# A nanobody on the helical face of an anti-sigma factor

The surface this nanobody covers is a stretch of helices where aromatic rings lie among small and aliphatic side chains. It belongs to our target, an Rsd/AlgQ family anti-sigma factor from Pseudomonadota.

Target sequence: MVMIQRLVGARTEMLSLYTMLAKQKPFGDISDVQMLLQEFCQSLVDYTANAHFQLYRYFAENNERRKEIYDVATNIYPDILDSTNTILDFNDKYDCSDQCSRFNNLESDLSRLGEILADRIELEDRLITAFGYNLDN

Starting nanobody: QVQLVESGGGLVQPGGRLRLSCAASGFPFESMLVQWYRQSPGTERELVAAILVLLKYADYGDSVKGRFTISRDNAKTTVYLEMNSLKPEDTATYYCSAANIFGEYWGRGTQVTVSS

The predicted pose of the binder on its target:
Amino acid sequence: MVMIQRLVGARTEMLSLYTMLAKQKPFGDISDVQMLLQEFCQSLVDYTANAHFQLYRYFAENNERRKEIYDVATNIYPDILDSTNTILDFNDKYDCSDQCSRFNNLESDLSRLGEILADRIELEDRLITAFGYNLDN
Amino acid sequence: QVQLVESGGGLVQPGGRLRLSCAASGFPFESMLVQWYRQSPGTERELVAAILVLLKYADYGDSVKGRFTISRDNAKTTVYLEMNSLKPEDTATYYCSAANIFGEYWGRGTQVTVSS
């Protein structure tokens, strides 16, 4: 299952960087935080894109219409899109080429993002489980 | 109802350039994966480039990496394929497709011929 392995790998890298960034609280030294924040923002985009590529290409290329997988995907899809927009909003705020001047909101924004990611991961895991049922055939 | 219209194909000399357009209508363009495929007679379709419109995130087939660029214009609901340093082996019918989890839609194709 190459598709699932790629998703889980990108997720693991992103969560590792999230944890390293969260351990820098309180955010005092801007140079240390900014480098790690940029690396995290990149991993966040890579994870999100990987999830979308795997989902869309799988249905397009395999013409997957198995009821269990399709039902799970259609059920979670609106929430996945909502979480993607939240992720992009975070990246727009914190992935800047100039020094970001809005660090005083970073702690609360990062905490909120963590909640969104946890919810998204739970939805993704529902889809992964559905793929597992088809593999057991 | 989703419709995709390709344009910009034609005859060009080796080393030349072309810009293909895929104009989309009748759907939520921003939530789609848009792909360019190409096919020569007697061969299977080959993925050339893909873009996740929402994320502005692109991927390319190995044979065109560095020469082709995929992009989007959300205001015109259009995806572009900029083709540079064209070679005779790039000769093919180029197809645009758009997909999400609910469906996949295809254009009719546009011919690109690279000939000296």
């Amino acid at each position: 299952m190459v598709m699932i392995q790629r998703l889980v790998g990108a997720r693991t890298e992103m969560l590792s960087l999230y944890t390293m960034l969260a351990k820098q609280k309180p955010f005092g030294d801007i140079s240390d935080v900014q480098m790690l924040l940029q690396e995290f923002c990149q991993s966040l985009v890579d994870y999100t894109a990987n999830a979308h590529f795997q989902l869309y290409r799988y249905f397009a290329e395999n013409n997957e219409r198995r009821k269990e997988i399709y039902d799970v995907a259609t059920n979670i899809y609106p929430d996945i899109l909502d979480s993607t927009n939240t992720i992009l909003d975070f990246n727009d705020k914190y992935d800047c080429s100039d020094q970001c001047s809005r660090f005083n909101n970073l702690e609360s924004d990062l905490s909120r993002l963590g909640e969104i990611l946890a919810d998204r991961i739970e939805l993704e895991d529902r889809l992964i489980t559905a793929f597992g049922y088809n593999l057991d055939n | 109802q989703v419709q995709l219209v390709e344009s910009g194909g034609g005859l060009v000399q080796p080393g030349g350039r072309l810009r293909l357009s895929c104009a989309a209508s009748g759907f939520p363009f921003e939530s789609m994966l848009v792909q360019w495929y190409r096919q020569s007679p007697g061969t299977e379709r080959e993925l050339v480039a893909a873009i996740l419109v929402l994320l502005k995130y692109a991927d390319y087939g190995d044979s065109v990496k560095g020469r082709f660029t995929i992009s989007r214009d959300n205001a015109k609901t259009t995806v572009y394929l900029e083709m540079n340093s064209l070679k005779p082996e790039d000769t093919a019918t180029y197809y645009c497709s758009a997909a999400n989890i609910f469906g996949e839609y295809w254009g009719r194709g546009t011919q690109v011929t690279v000939s000296s």

Numbering runs sequentially along each chain, without an antibody scheme. At the start, the binder's CDR2 loop lies over target Ala49, His52 and Phe53, CDR3 reaches Phe59, Thr74 and Tyr77, and all three loops meet at target Tyr56. Every structure and binding effect here is a model prediction, not an experimental finding. We compare each mutant with the incumbent, the best design so far.

## L33Q/I101Y/F102L

Can you tell me if L33Q/I101Y/F102L compromises binding?

Result: Yes, predicted binding is badly compromised. In the incumbent, binder Leu33 rests on target Phe53 and Tyr56, while binder Ile101 and Phe102 share target Thr74 and Tyr77. The mutant cannot be placed reliably, so a polarity mismatch at 33 or crowding at 101 remains a guess.

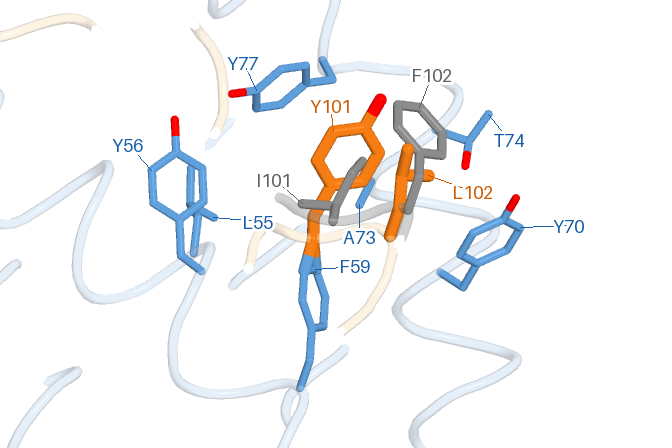
I101Y/F102L near target Tyr56, Phe59 and Tyr77, with old side chains gray, new ones orange and target residues blue. Dashes in these pictures mark polar contacts in a single prediction; only those that persist from model to model count as bonds in the text.

## S31N/Y57L/I101L

Does S31N/Y57L/I101L weaken or strengthen the binder's grip?

Result: It greatly weakens the predicted grip, leaving no trustworthy complex. Binder Ser31 originally hydrogen-bonds through the backbone to target Tyr56, which binder Ile101 also touches. Binder Tyr57 covers target Val45, Ala49 and Phe53. Losing that ring may hurt, but the mutations cannot be separated.

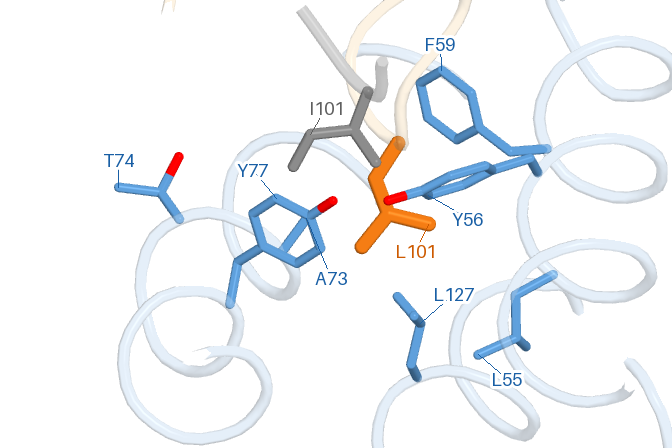
I101L beside target Leu55, Tyr56, Tyr77 and Leu127.

## L55F/I101L

Hypothetically, would L55F/I101L make binding worse or better?

Result: Worse, the model predicts. Binder Leu55 lies against target Thr48, Ala49 and His52, and binder Ile101 nestles among target Leu55, Tyr56, Phe59 and Tyr77. Both replacements stay hydrophobic, and without a dependable structure the contacts do not explain the loss.

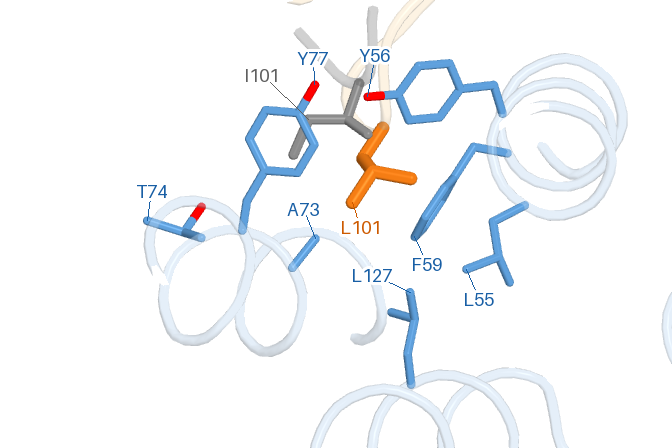
I101L among target Leu55, Phe59 and Tyr77.

## L55N/Y57V

Does L55N/Y57V compromise binding?

Result: Yes, severely in the prediction. Binder Leu55 and Tyr57 together cover the patch around target Ala49. A polar amide and a short valine plausibly cover it poorly, though where they would sit is uncertain.

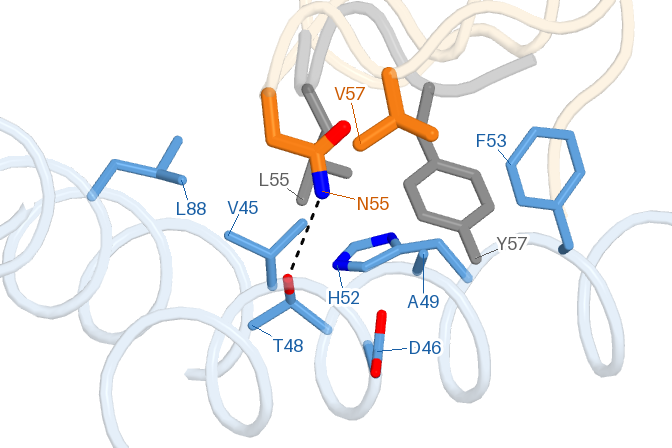
L55N/Y57V facing target Val45, Ala49, His52 and Phe53.

## S31I/L54H/Y57W

Could you advise me whether S31I/L54H/Y57W loosens or tightens the grip?

Result: It loosens the computed grip considerably. Binder Ser31 bonds through the backbone, and Leu54 only grazes target Thr84, Asn85 and Leu88. Tryptophan might be too bulky beside target Phe53, but no convincing complex emerges to test that idea.

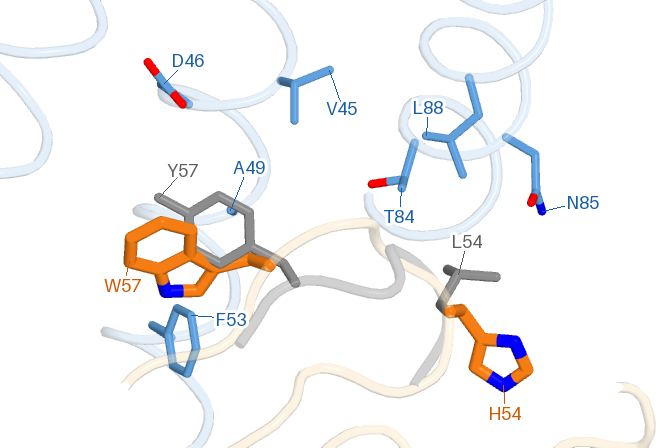
Y57W and L54H, overlaid on the incumbent's pose, near target Ala49, Phe53, Asn85 and Leu88.

## I101V/F102S

Would I101V/F102S make this a worse binder or a better one?

Result: Neither; predicted binding is about the same, and the incumbent stays. Binder Val101 keeps only target Phe59 and Tyr77, binder Ser102 makes no lasting contact, and binder Asn100 leaves target Tyr56. Apparently the aromatic ring at 102 is dispensable here.

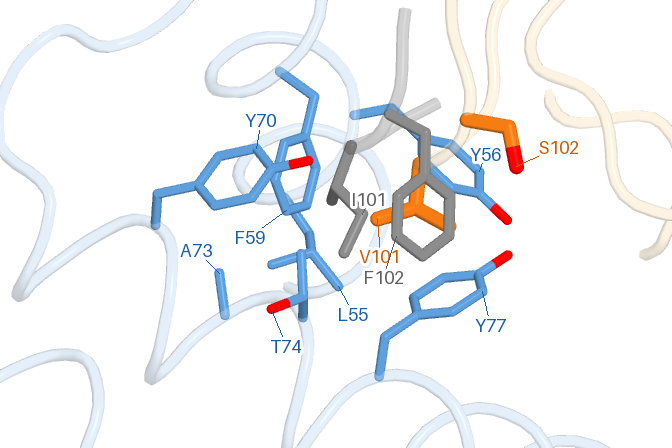
I101V/F102S beside target Phe59, Thr74 and Tyr77.

## Y57W/N100L/E104L

Tell me, does Y57W/N100L/E104L compromise binding?

Result: Yes, modelled binding falls sharply, with no settled arrangement. Leucines replace the binder's polar Asn100 and Glu104, which touch target Tyr56 and Ala60 respectively. Tryptophan at binder 57 again accompanies a loss, suggesting a poor fit without proving it.

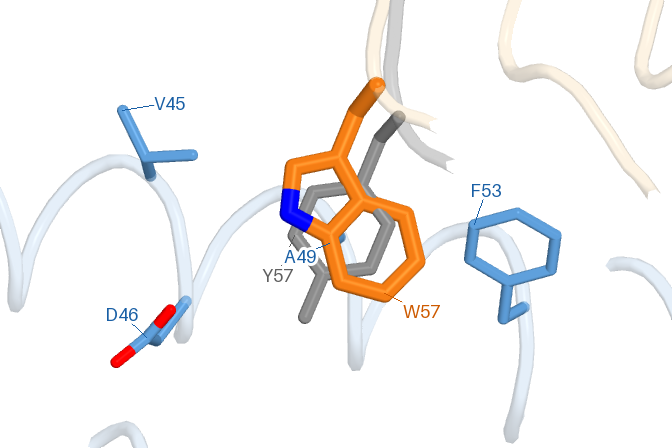
Y57W near target Val45, Ala49 and Phe53.

## S31N/L54I/L55K

Is the grip weaker or stronger with S31N/L54I/L55K?

Result: Much weaker, by prediction. Lysine brings a charge where binder Leu55 meets target Thr48, Ala49 and His52. Burying it could be costly, although the mutant's placement is unresolved and the other mutations may contribute.

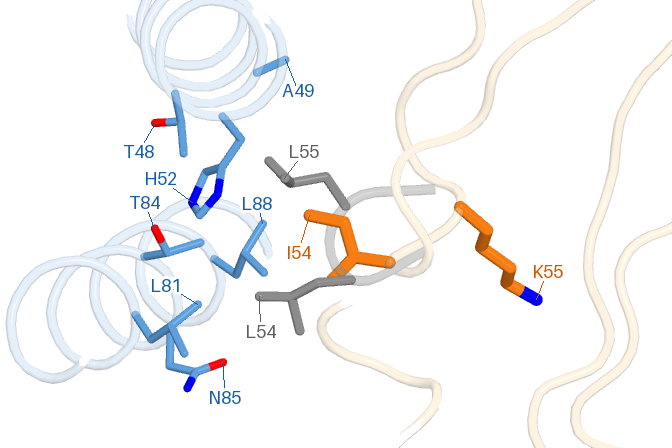
L55K and L54I, overlaid on the incumbent's pose, near target Thr48, His52 and Leu88.

## M32F/L33W/L55T

Suppose we make M32F/L33W/L55T: worse binding or better?

Result: Far worse in the model, which finds no reliable fit. Binder Met32 skims target Tyr56, and binder Leu33 sits against it. Larger rings may crowd that spot, while threonine at binder 55 offers less hydrophobic surface.

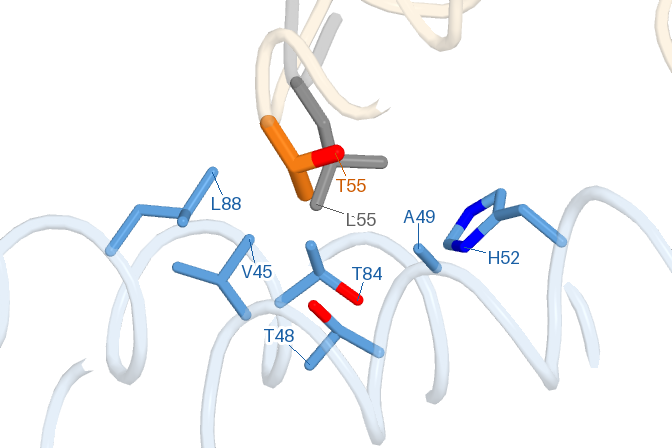
L55T beside target Thr48, Ala49 and His52.

## L52Y/F102S

Can you tell me if L52Y/F102S harms binding?

Result: Yes, predicted binding suffers greatly, so the starting design remains the incumbent. Binder Leu52 is surrounded by target Ala49, His52, Phe53 and Tyr56. We have no credible mutant structure, but since F102S is tolerated alongside I101V, suspicion falls on the larger tyrosine.

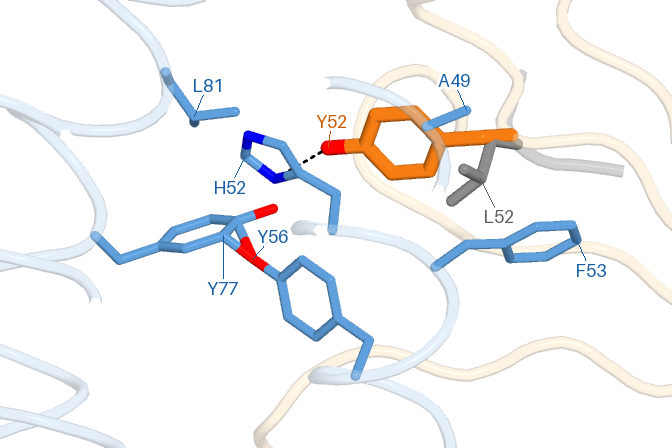
L52Y among target Ala49, His52, Phe53 and Tyr56.

## A99V/I101L/G103E

Does A99V/I101L/G103E weaken or strengthen the grip?

Result: It greatly strengthens the predicted grip, and this mutant becomes the incumbent. Where binder Ala99 only brushes target Tyr56, valine rests on target Ala60. Binder Leu101 trades target Phe59, Ala73 and Thr74 for Leu127, and binder Glu103 just reaches Phe59.

Elsewhere, binder Gln35 and Tyr37 gain hydrogen bonds to target Arg57, and binder Leu47 lies against it, while CDR2 gives up some contact with target Val45 and Phe53. This suggests the nanobody settles differently, though no single mutation can take the credit.

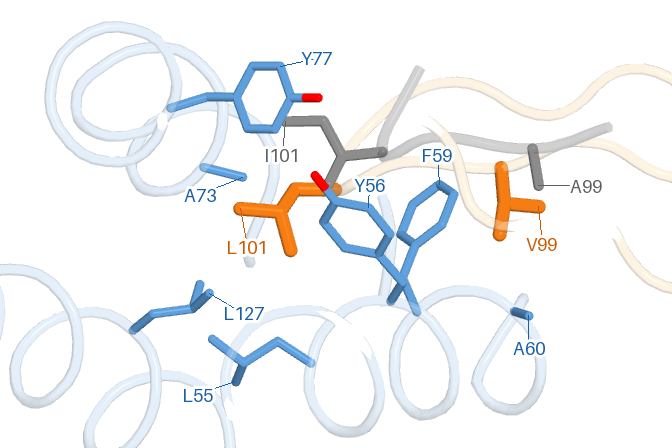
I101L and A99V near target Tyr56, Ala60, Tyr77 and Leu127.

## L55F/F102V

Hypothetically, would L55F/F102V leave binding worse or better?

Result: Better, as computed, and both mutations carry forward. Binder Phe55 keeps leucine's contacts with target Thr48, Ala49 and Leu88 and adds Val45, so the broader ring may cover this patch more fully. Binder Val102 retains target Thr74 and Tyr77 but releases Tyr70. Notice that L55F/I101L, unfavorable in the starting design, is now part of the incumbent: context appears to matter.

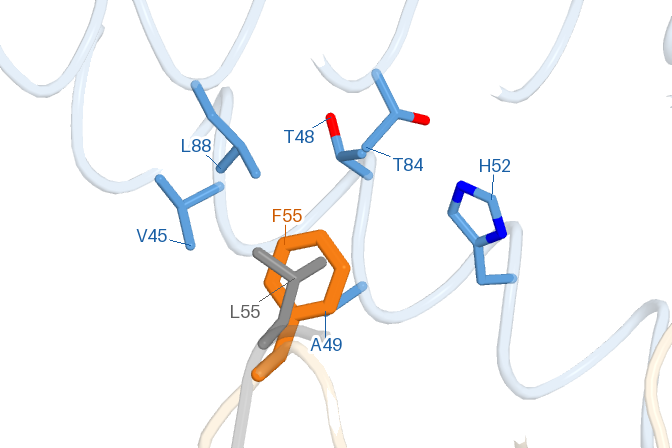
L55F beside target Val45, Thr48, Ala49 and Leu88.

## L54E/V99A

Tell me, is binding compromised by L54E/V99A?

Result: Yes, heavily in the prediction. Binder Glu54 loses leucine's light touch on target Thr84 and Leu88, and binder Ala99 scarcely reaches target Ala60. Binder Gln35, Tyr37 and Leu47 all let go of target Arg57, and a new salt bridge to it from binder Asp59 evidently does not compensate. Val99 may therefore support that network, though L54E clouds the inference.

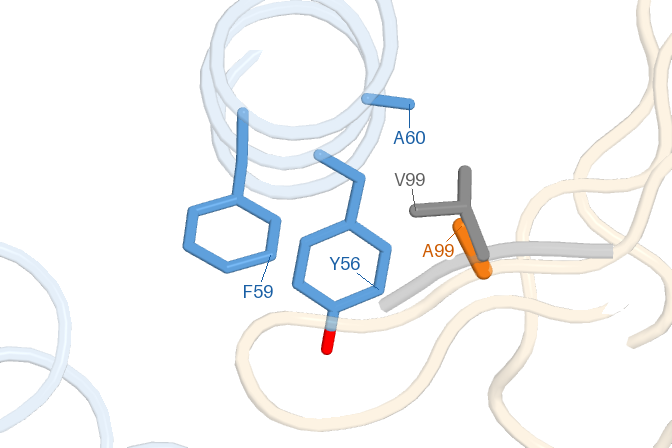
V99A near target Tyr56, Phe59 and Ala60.

## Y57N/L101V/E104T

Could you advise me whether Y57N/L101V/E104T weakens or strengthens the grip?

Result: It weakens the modelled grip drastically. Binder Tyr57 lies on target Ala49, Asn50 and Phe53 and hydrogen-bonds to Asn50, whereas asparagine merely grazes Ala49. Binder Val101 gains other neighbors but loses target Leu127, and binder Thr104 loses a faint contact with target Asn63. The missing ring is a plausible cause, consistent with every replacement at 57.

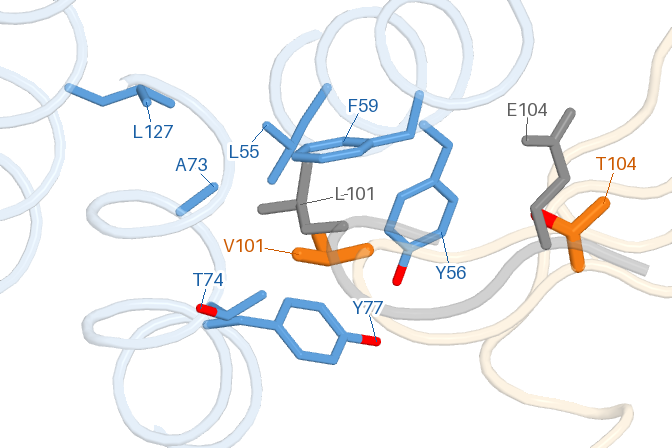
L101V/E104T with target Tyr56, Phe59, Tyr77 and Leu127.

## S31N/L54R

Would S31N/L54R make this nanobody worse at binding or better?

Result: Better, the model predicts, giving a new incumbent. Binder Asn31 forms a backbone hydrogen bond with target Tyr77, and binder Arg54 hydrogen-bonds to target Asn85. Both replace glancing contacts, and arginine's long polar side chain seems to suit this edge, but either mutation could supply the gain.

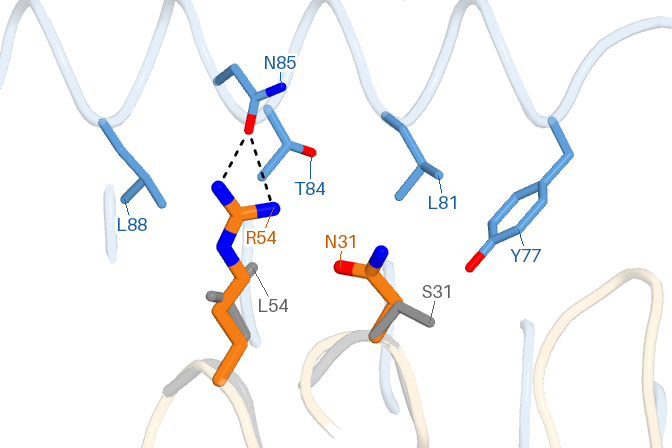
S31N/L54R near target Tyr77, Thr84, Asn85 and Leu88.

## What this target wants

The best design carries S31N/L54R/L55F/A99V/I101L/F102V/G103E and is predicted to bind far better than the start.

Final sequence: QVQLVESGGGLVQPGGRLRLSCAASGFPFENMLVQWYRQSPGTERELVAAILVRFKYADYGDSVKGRFTISRDNAKTTVYLEMNSLKPEDTATYYCSAVNLVEEYWGRGTQVTVSS

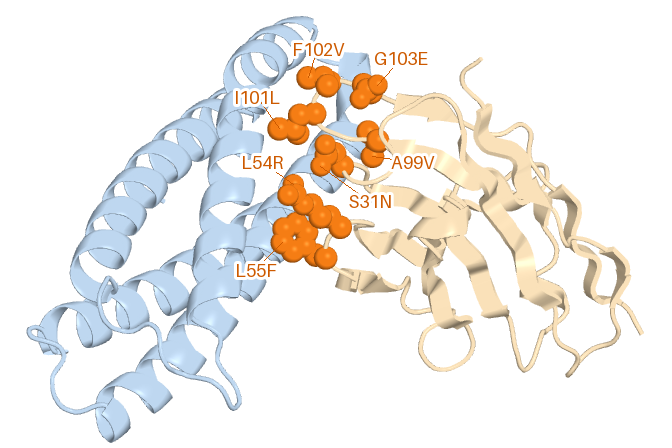
The final complex, with the target pale blue, the binder pale orange and side chains that differ from the start as orange spheres.

The predictions favor a hydrophobic center, with binder Leu33 and Leu52 against target Phe53 and Tyr56, flanked by the binder's aromatic Phe55 and Tyr57 around target Ala49. In CDR3 they favor aliphatic side chains: Val99 on target Ala60 and Leu101 reaching target Leu127, with valine sufficient at 102.

Around this center they favor polar partners: binder Gln35 and Tyr37 for target Arg57, binder Asp59 for target Arg6, binder Arg54 for target Asn85, and a backbone bond between binder Asn31 and target Tyr77.

They disfavor replacing binder Tyr57, putting large rings at 33 or 52, making 33 or 55 polar, and pairing an acidic 54 with a smaller 99. Each warning comes from combined mutations, so it holds most firmly in the setting where it arises.